The starting design is an antibody Fv that sits against the helices, strands and loops of its target, 6-pyruvoyl tetrahydrobiopterin synthase. Nothing here was measured at the bench: the structures and the effects on binding are all computational predictions.

Target sequence: MTERIGYITRVQSFSACHRLHLTDEENKEVYGKCNNPYGHGHNYKVEVTVRGKIDPVTGMVMNLTDLKRCIEEVIMIPLDHKNLDKDVPYFADVVSTTENLAIYIWDNMAKALPASLLYEIRIHETDKNIVVYRGE

Starting Fv, numbered sequentially along each chain: VH: QVQLVQSGAEVKKPGASVKVSCKASGYTFTDYAINWVRQAPRQGLEWMGMIILFNDIKRYAQKFKDRVTMTRDTSTSTVYMELSSLRSEDTAVYYCARTDVYDPTAPLDYWGQGTLVTVSS VL: DIVMTQTPLSLSVTPGQPASISCRSSESLYFPQMGNFLYWYLHKPGQPPQLLIYLASNRASGVPDRFSGSGSGTDFTLKISRVEAEDVGVYYCMQLLRLPFTFGGGTKVEIK

A model of the two together, with the target as the first chain:
């Protein structure tokens, strides 16, 4: 009768870089030099949160091993130790901002999980730069 | 008693918009999502999208993404579905149906009575 | 999108005889620990669709035991052991695993 609702979060870190591309004028204003061909590397921390009733038989919202497998397939294998702009086809035509990374992760996690289960993607680009996406 | 009561039939011209309401009663409105499903004459059922009522998150089928808008009014426990740029093929019966958002296995368990929308010149 | 294929498109059944409807999905509907996200609905003229079977094999409340669902993965079956006059309508399978949610094309059941 009384449904108990749980939120479970799996935290996963990965490293990736993306190319910052500016015109010569923009580059001079931002960095004091002409176009910087170097990318920026980040150690991203991703929090994947699922929400649902706690199954009365298993005692779980979902099996954490299954969530781990989904994260490995969707996040780690495609993104870890990658250049987002060169190695990830989605980012050939989409700017690899942390916001767009969150959308990418949401879209692919939502395809790997039952439709109502995914609640939130939270990405820490740095300790201070955090993006939250809930599929809006 | 759970009830979903939809607004009445509409006749529209091509290019117009229609807004169908779905008023919920007999349960905690924000514990659910409302789905919209339509059936054109002599056709099967087609899912159009859903709105998750506790956080106002919308999910639209790609076919309707640019033309459909779903909104809620929590003070009246009512959901609205608006379909714009109507075409003759949008003639259909439109249903609202709820899904428990706390149970990922939950079906579309209660349905509104349906609203006929006729698009004709 | 997960494509749902129902067969047959229609059935004409003598009262009291069995009926069997097949539904196949383009992808597995199974999720570990939760089961198969396959649902059967009956749509009678002038009424909204009514849930018959949830999670492939569970009868919804108030559904007679002559209805049964079976199958897993990509292949599912609804059986009616003895068709009655009140069973006339269009039967739909539906998957609720992944957005967009999708229905089979429907199977019309009529009485001879």
């Amino acid at each position: 009768m009384t449904e108990r609702i749980g939120y479970i979060t799996r935290v996963q870190s990965f490293s990736a870089c993306h190319r910052l591309h500016l015109t010569d004028e923009e580059n001079k204003e931002v960095y004091g030099k002409c176009n910087n061909p170097y990318g920026h590397g980040h150690n991203y921390k991703v929090e994947v949160t699922v929400r649902g009733k706690i199954d009365p038989v298993t005692g779980m919202v979902m099996n954490l091993t299954d969530l781990k497998r989904c994260i490995e397939e969707v996040i780690m294998i495609p993104l870890d130790h990658k250049n987002l702009d060169k190695d990830v086809p989605y980012f050939a035509d989409v700017v690899s901002t942390t916001e767009n990374l969150a959308i990418y992760i949401w879209d692919n996690m939502a395809k790997a999980l039952p439709a109502s289960l995914l609640y939130e993607i939270r990405i820490h680009e740095t300790d201070k730069n955090i993006v939250v996406y809930r599929g809006e | 008693q759970v009830q979903l009561v939809q607004s009445g039939a509409e006749v529209k011209k091509p290019g117009a918009s229609v807004k169908v309401s779905c008023k919920a009663s007999g349960y905690t409105f924000t514990d659910y999502a409302i789905n919209w499903v339509r059936q054109a004459p002599r056709q099967g059922l087609e899912w159009m999208g859903m709105i998750i009522l506790f956080n106002d998150i919308k999910r639209y089928a790609q076919k309707f993404k640019d033309r459909v808008t779903m909104t809620r009014d929590t003070s009246t426990s009512t959901v609205y579905m608006e379909l714009s740029s109507l075409r003759s093929e949008d003639t259909a019966v439109y249903y609202c149906a709820r899904t428990d958002v706390y149970d990922p296995t939950a079906p579309l368990d209660y349905w509104g009575q349906g609203t006929l929308v006729t698009v004709s010149s | 999108d997960i494509v749902m294929t129902q067969t047959p498109l229609s059935l004409s059944v003598t009262p009291g005889q069995p009926a069997s409807i097949s539904c196949r999905s383009s992808e597995s509907l199974y999720f570990p620990q939760m089961g198969n996200f396959l649902y059967w609905y009956l749509h009678k003229p002038g009424q909204p669709p009514q849930l018959l079977i949830y999670l492939a094999s569970n009868r919804a409340s108030g559904v007679p035991d002559r209805f049964s669902g079976s199958g897993s993965g990509t292949d599912f079956t609804l059986k009616i052991s003895r068709v009655e006059a009140e069973d006339v309508g269009v039967y739909y399978c539906m998957q609720l695993l992944r957005l967009p949610f999708t229905f089979g094309g429907g199977t019309k059941v009529e009485i001879k």

Light-chain CDR-L1 and CDR-L3 cover a largely hydrophobic patch made of target Met62, Leu113, Pro114, Ala115 and Leu117. Heavy-chain CDR-H3 reaches from that patch to target Ile5 and Lys53, while CDR-H2 lies against target Arg51, Tyr119, Arg134 and Gly135. Each mutant is compared with the reference, meaning the best design so far.

## Mutant 1: light-chain M34F

Light-chain M34F greatly improves the modelled interface. Methionine touches only target Leu117, whereas phenylalanine also reaches Met62 and Pro114, so the broad, rigid ring probably covers this nonpolar surface better. Other contacts appear too: heavy-chain Tyr102 with target Arg51, light-chain Phe31 with target Cys70, and light-chain Gln33 with target Met62. This mutant becomes the reference.

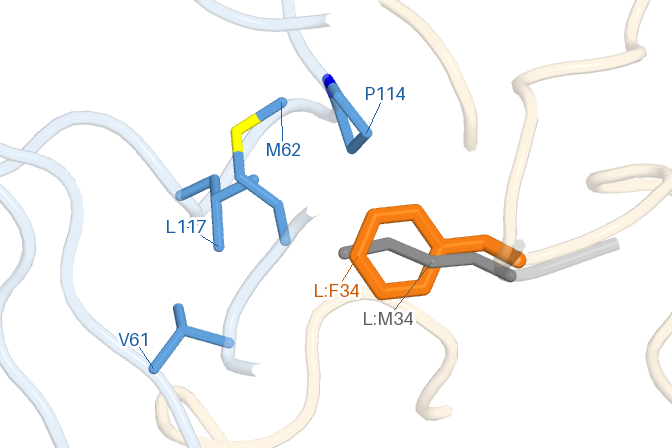
Light-chain M34F, with the old side chain in gray, the new one in orange, and target Val61, Met62, Pro114 and Leu117 in blue. In every panel, a dashed line is a polar contact in that particular model; the text follows the consensus of the predictions, so the two can differ.

## Mutant 2: light-chain F31V and R98G

With light-chain F31V and R98G, the Fv is predicted to bind far more weakly, and it cannot be placed reliably. In the reference, light-chain Phe31 rests against target Met62, Cys70, Leu113 and Pro114, and light-chain Arg98 hydrogen-bonds to the backbone of target Lys111 and Ala112. Shortening either side chain could be responsible. Neither mutation is kept.

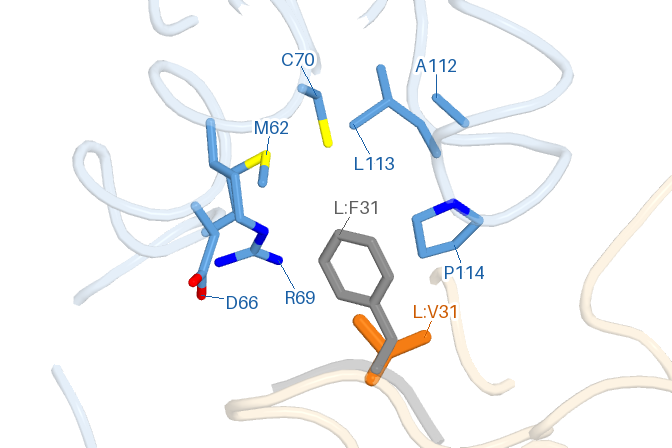
Light-chain F31V, laid onto the reference pose near target Met62, Cys70, Leu113 and Pro114.

## Mutant 3: heavy-chain Y102Q, light-chain F34Y

Combining heavy-chain Y102Q with light-chain F34Y makes the modelled interface deteriorate. The glutamine keeps the contact with target Ile5 and the backbone hydrogen bond with Lys53, but loses Arg51. The new tyrosine hydrogen-bonds to the backbone of target Val61 while giving up Met62 and Leu117, and light-chain Gln33 also leaves Met62. Lost packing at either site may explain the result, and the reference stands.

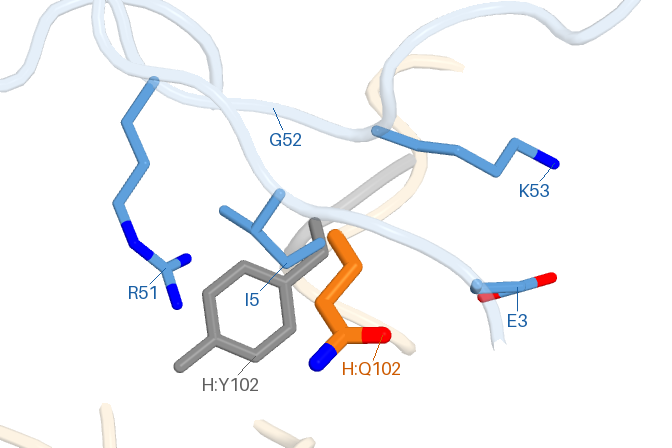
Heavy-chain Y102Q beside target Ile5, Arg51 and Lys53.

## Mutant 4: heavy-chain V101S and P104V

Heavy-chain V101S and P104V together give tighter predicted binding. Heavy-chain position 101 only grazes the target with either residue. At 104, valine keeps proline's contact with target Leu117 and adds Pro114. That extra hydrophobic packing is a plausible cause, although the two mutations are not separated. Both carry forward.

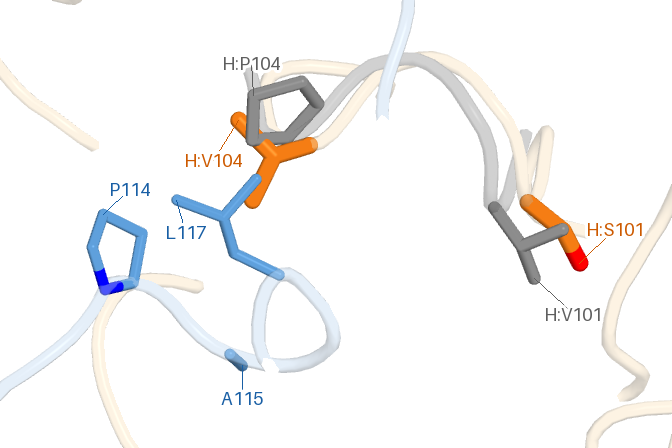
Heavy-chain P104V and V101S, with target Pro114, Ala115 and Leu117.

## Mutant 5: light-chain P32D and Q33V

Light-chain P32D plus Q33V is predicted to bind much more weakly and yields no trustworthy pose. The proline normally lies against target Asp66, which an aspartate would probably repel. Valine also cannot make the glutamine side chain's hydrogen bonds to the backbone of target Val61 and Asn63. The pair is dropped.

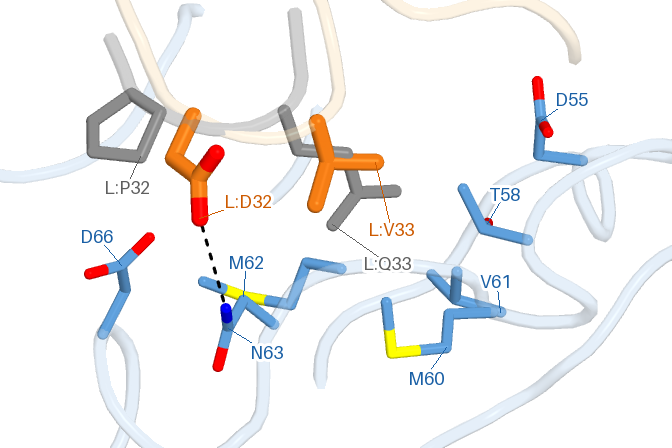
Light-chain P32D and Q33V near target Val61, Met62, Asn63 and Asp66.

## Mutant 6: heavy-chain S101D

Heavy-chain S101D leaves predicted binding about the same. Serine only brushes target Arg51, while aspartate forms a salt bridge with it. The cost of stripping water from the two charges may cancel their attraction. The reference keeps serine.

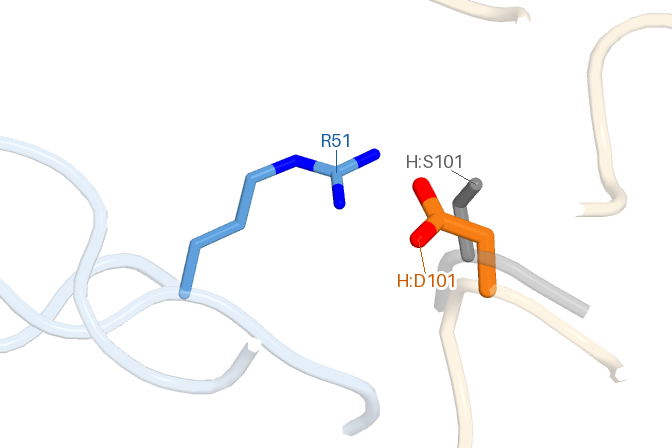
Heavy-chain S101D next to target Arg51.

## Mutant 7: light-chain P32D

With light-chain P32D alone, the modelled interface deteriorates sharply, and no dependable pose emerges. This mutation is therefore damaging even without Q33V. Repulsion from target Asp66 is a likely reason, perhaps compounded by losing proline's restraint on the loop. Proline stays.

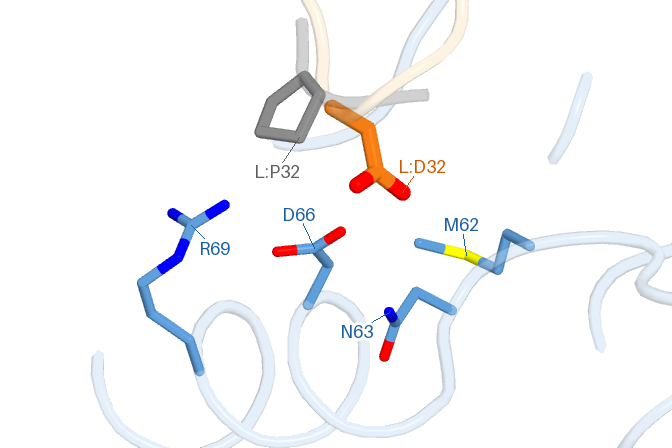
Light-chain P32D, superimposed on the reference pose near target Asn63, Asp66 and Arg69.

## Mutant 8: heavy-chain D103Y, light-chain F34I

The mutant carrying heavy-chain D103Y and light-chain F34I is predicted to bind far more weakly and is set aside. Its placement is uncertain, so only the old contacts offer clues. One mutation removes the charge that pairs with target Lys53, and the other removes the ring spanning target Met62, Pro114 and Leu117. Both could contribute.

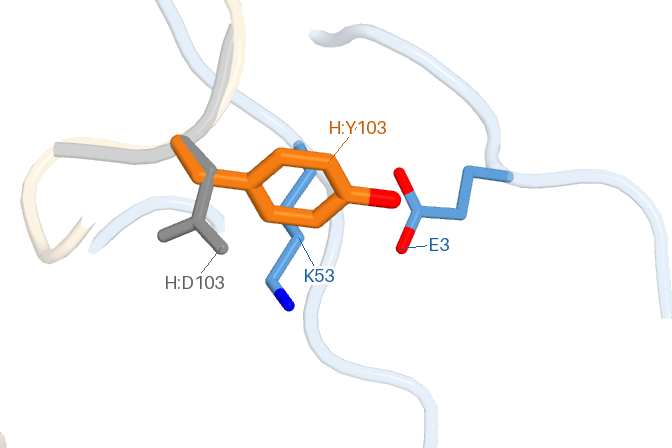
Heavy-chain D103Y, laid onto the reference pose beside target Glu3 and Lys53.

## Mutant 9: heavy-chain R59L, light-chain R98E

Heavy-chain R59L with light-chain R98E weakens predicted binding greatly, leaving no reliable pose. In the reference, both arginines hydrogen-bond to target backbone: heavy-chain Arg59 at Gly135, and light-chain Arg98 at Lys111 and Leu113. Neither replacement side chain can donate such bonds, and glutamate may also sit poorly beside the carbonyls at the end of a helix. Both arginines are retained.

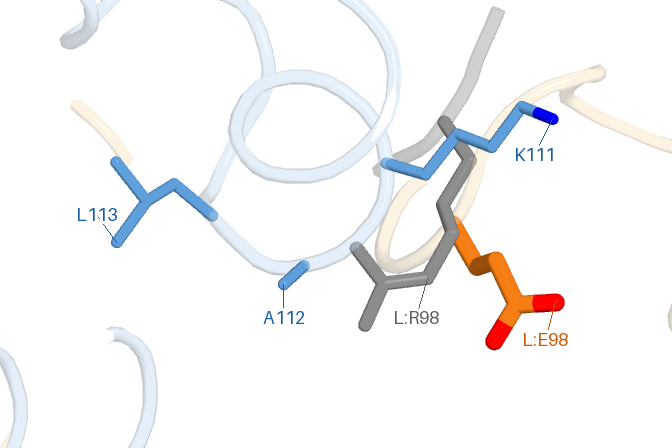
Light-chain R98E with target Lys111, Ala112 and Leu113.

## Mutant 10: heavy-chain Y102F

Heavy-chain Y102F makes no appreciable difference to the modelled interface. Phenylalanine preserves the packing against target Ile5 and Arg51 and the backbone hydrogen bond with Lys53, so the hydroxyl appears dispensable. The reference is unchanged.

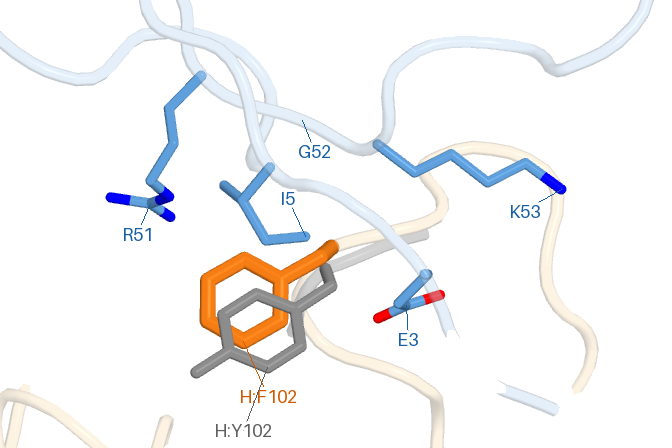
Heavy-chain Y102F alongside target Ile5, Arg51 and Lys53.

## Mutant 11: heavy-chain F54Y and V104Y

After heavy-chain F54Y and V104Y, the modelled interface deteriorates severely. Heavy-chain position 54 still touches target Arg51 and Tyr119. The tyrosine at 104 keeps target Leu117 but leaves Pro114 for Arg51, Gly52 and Ser116, making new hydrogen bonds to target backbone. Light-chain Gln33 also loses its bond to target Val61. The larger side chain may disturb how the loops sit despite its added contacts, though F54Y could share the blame. Neither is kept.

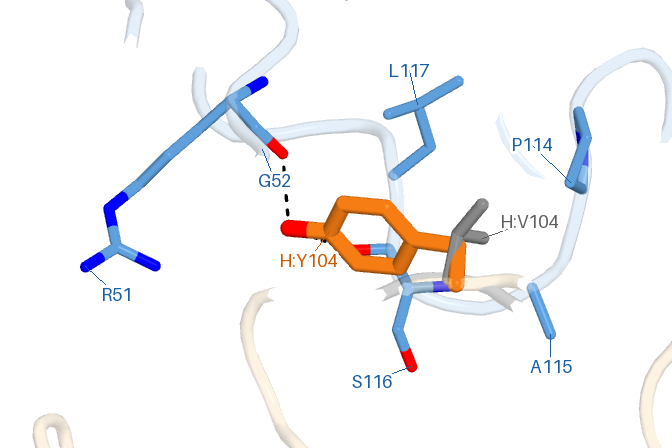
Heavy-chain V104Y among target Arg51, Gly52, Pro114, Ser116 and Leu117.

## Mutant 12: heavy-chain D103G

Heavy-chain D103G is predicted to bind more weakly. Glycine loses the salt bridge to target Lys53 and scarcely reaches that residue. Heavy-chain Asp100 takes up a salt bridge with the lysine and heavy-chain Tyr102 leans against it, but apparently this does not compensate. Added loop flexibility may also cost something. The aspartate stays.

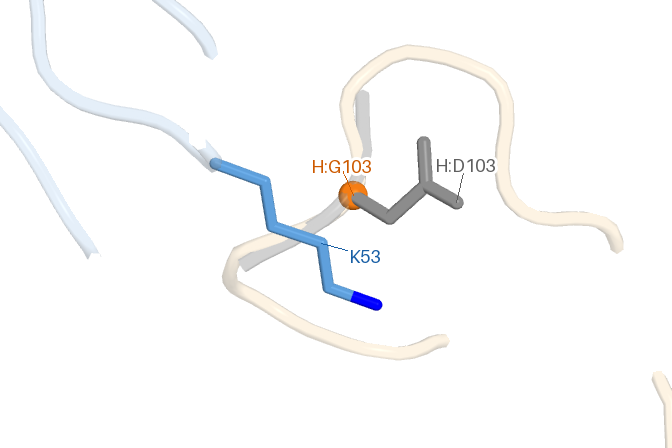
Heavy-chain D103G beside target Lys53.

## Mutant 13: heavy-chain D100N, light-chain Q33G

With heavy-chain D100N and light-chain Q33G, the modelled interface improves. Neither new residue makes a lasting target contact, and glycine gives up the glutamine's interactions with target Val61, Met62 and Asn63. However, asparagine removes a negative charge near target Glu3, and heavy-chain Tyr102 shifts from target Arg51 onto Glu3, Gly52 and Lys53. Relief of repulsion is plausible, as is a more relaxed CDR-L1. Both mutations enter the reference.

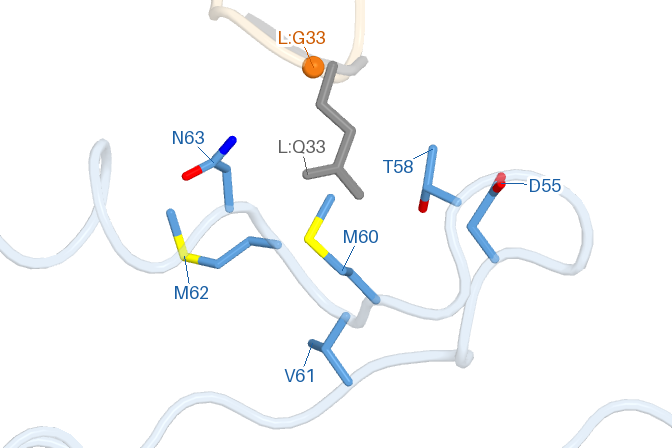
Light-chain Q33G near target Val61, Met62 and Asn63.

## Mutant 14: heavy-chain Y102A, light-chain F101K

Heavy-chain Y102A plus light-chain F101K leaves predicted binding essentially level. Alanine retains target Ile5 and the backbone hydrogen bond with Lys53 but sheds the ring's other packing, and the lysine loses phenylalanine's contact with target Ala115. Heavy-chain Asn100 gains a hydrogen bond to target Glu3. Either the two rings contribute little or the changes offset each other. The reference stands.

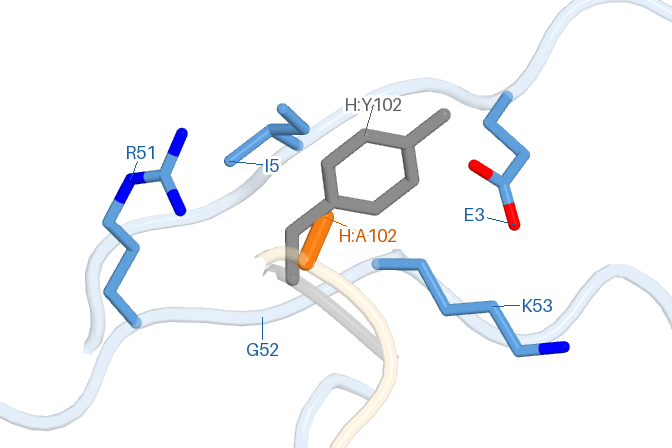
Heavy-chain Y102A with target Glu3, Ile5, Gly52 and Lys53.

## Mutant 15: light-chain P32R and L97I

With light-chain P32R and L97I, the modelled interface holds steady. Arginine forms a salt bridge with target Asp66, which light-chain Phe31 now touches too. Isoleucine keeps the backbone bond with target Ala115 but loses Pro114, and heavy-chain Phe54 leaves target Tyr119. Gains and losses may balance, and neither mutation is adopted. The tolerance of arginine suggests that P32D suffers more from its charge than from the loss of proline.

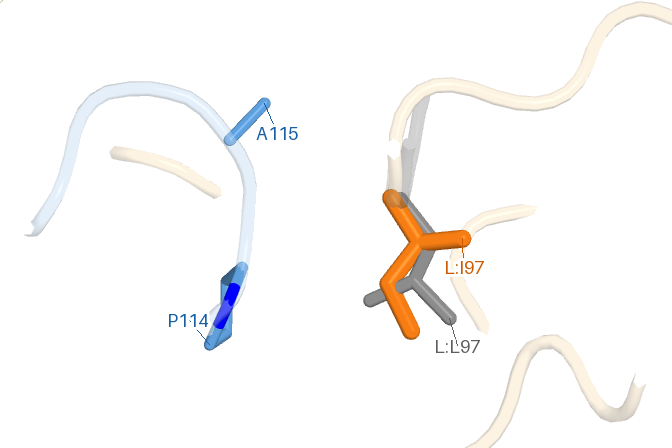
Light-chain L97I beside target Pro114 and Ala115.

## Mutant 16: light-chain F34M and L96Y

Light-chain F34M and L96Y give much weaker predicted binding and are discarded. Methionine holds target Met62 but loses Pro114 and Leu117, while the new tyrosine makes no stable contact where leucine skimmed target Ala115. Heavy-chain Tyr102 also slips back toward target Arg51. The result agrees with mutant 1 on the value of the phenyl ring, although L96Y may add to the loss.

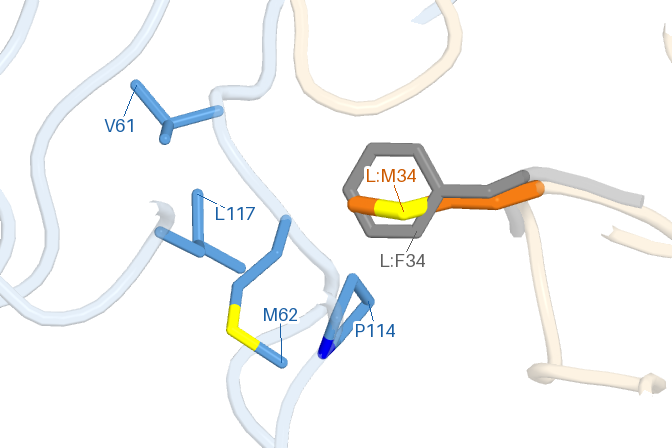
Light-chain F34M with target Met62, Pro114 and Leu117.

## Mutant 17: heavy-chain V104R, light-chain F31A

An Fv with heavy-chain V104R and light-chain F31A is predicted to bind far more weakly, and its position on the target is unresolved. Both original residues touch the hydrophobic patch around target Pro114. Arginine presumably brings bulk and charge to that surface, while alanine leaves part of it uncovered. Neither carries forward.

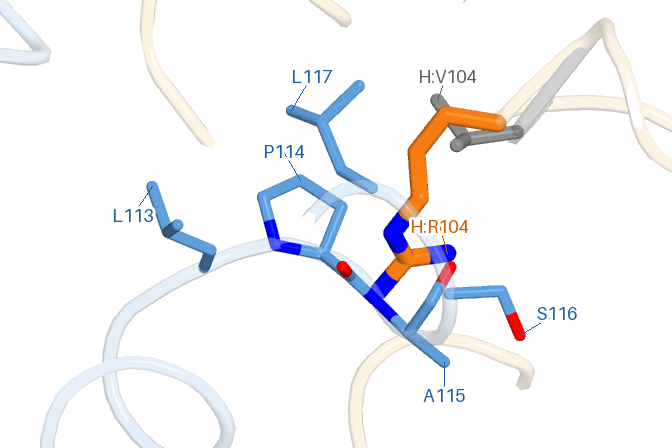
Heavy-chain V104R, overlaid on the reference pose near target Pro114, Ser116 and Leu117.

## The final design and what the target wants

The best design overall is mutant 13, which carries heavy-chain D100N, V101S and P104V with light-chain Q33G and M34F. Its interface is modelled with confidence, and it is predicted to bind far more tightly than the start.

Final Fv: VH: QVQLVQSGAEVKKPGASVKVSCKASGYTFTDYAINWVRQAPRQGLEWMGMIILFNDIKRYAQKFKDRVTMTRDTSTSTVYMELSSLRSEDTAVYYCARTNSYDVTAPLDYWGQGTLVTVSS VL: DIVMTQTPLSLSVTPGQPASISCRSSESLYFPGFGNFLYWYLHKPGQPPQLLIYLASNRASGVPDRFSGSGSGTDFTLKISRVEAEDVGVYYCMQLLRLPFTFGGGTKVEIK

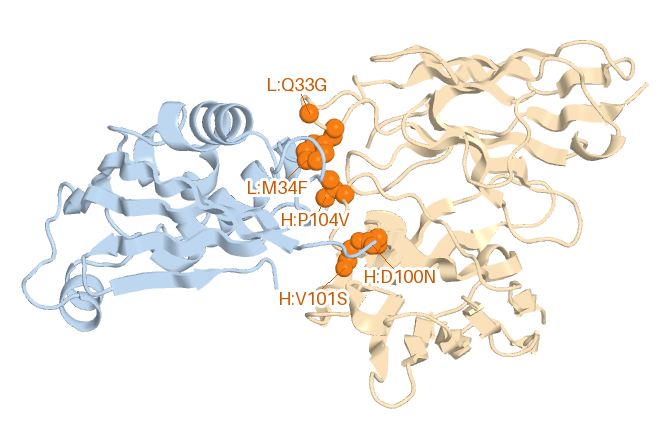
The whole final complex, with the target in pale blue, the Fv in pale orange and the side chains that differ from the start as orange spheres.

The predictions chiefly favor nonpolar cover over target Met62, Pro114 and Leu117. Light-chain Phe34 has the clearest support, since it helps as a single mutation. Paired mutations also point to a large hydrophobic ring at light-chain position 31 and a compact hydrophobic residue such as valine at heavy-chain position 104.

Around that patch, they favor heavy-chain Asp103 paired with target Lys53. Heavy-chain Arg59 and light-chain Arg98 look worth keeping as hydrogen-bond donors to target backbone, though neither is changed alone. A neutral heavy-chain position 100 near target Glu3 is favored together with light-chain Gly33. Heavy-chain position 102 seems more forgiving, probably because its hydrogen bond uses the backbone.

The predictions argue against an acidic residue at light-chain position 32, facing target Asp66, and against combinations that remove the phenyl rings at light-chain 31 or 34 or put tyrosine or arginine at heavy-chain 104. An extra salt bridge or hydrogen bond does not by itself ensure tighter predicted binding, especially when hydrophobic packing is lost along the way.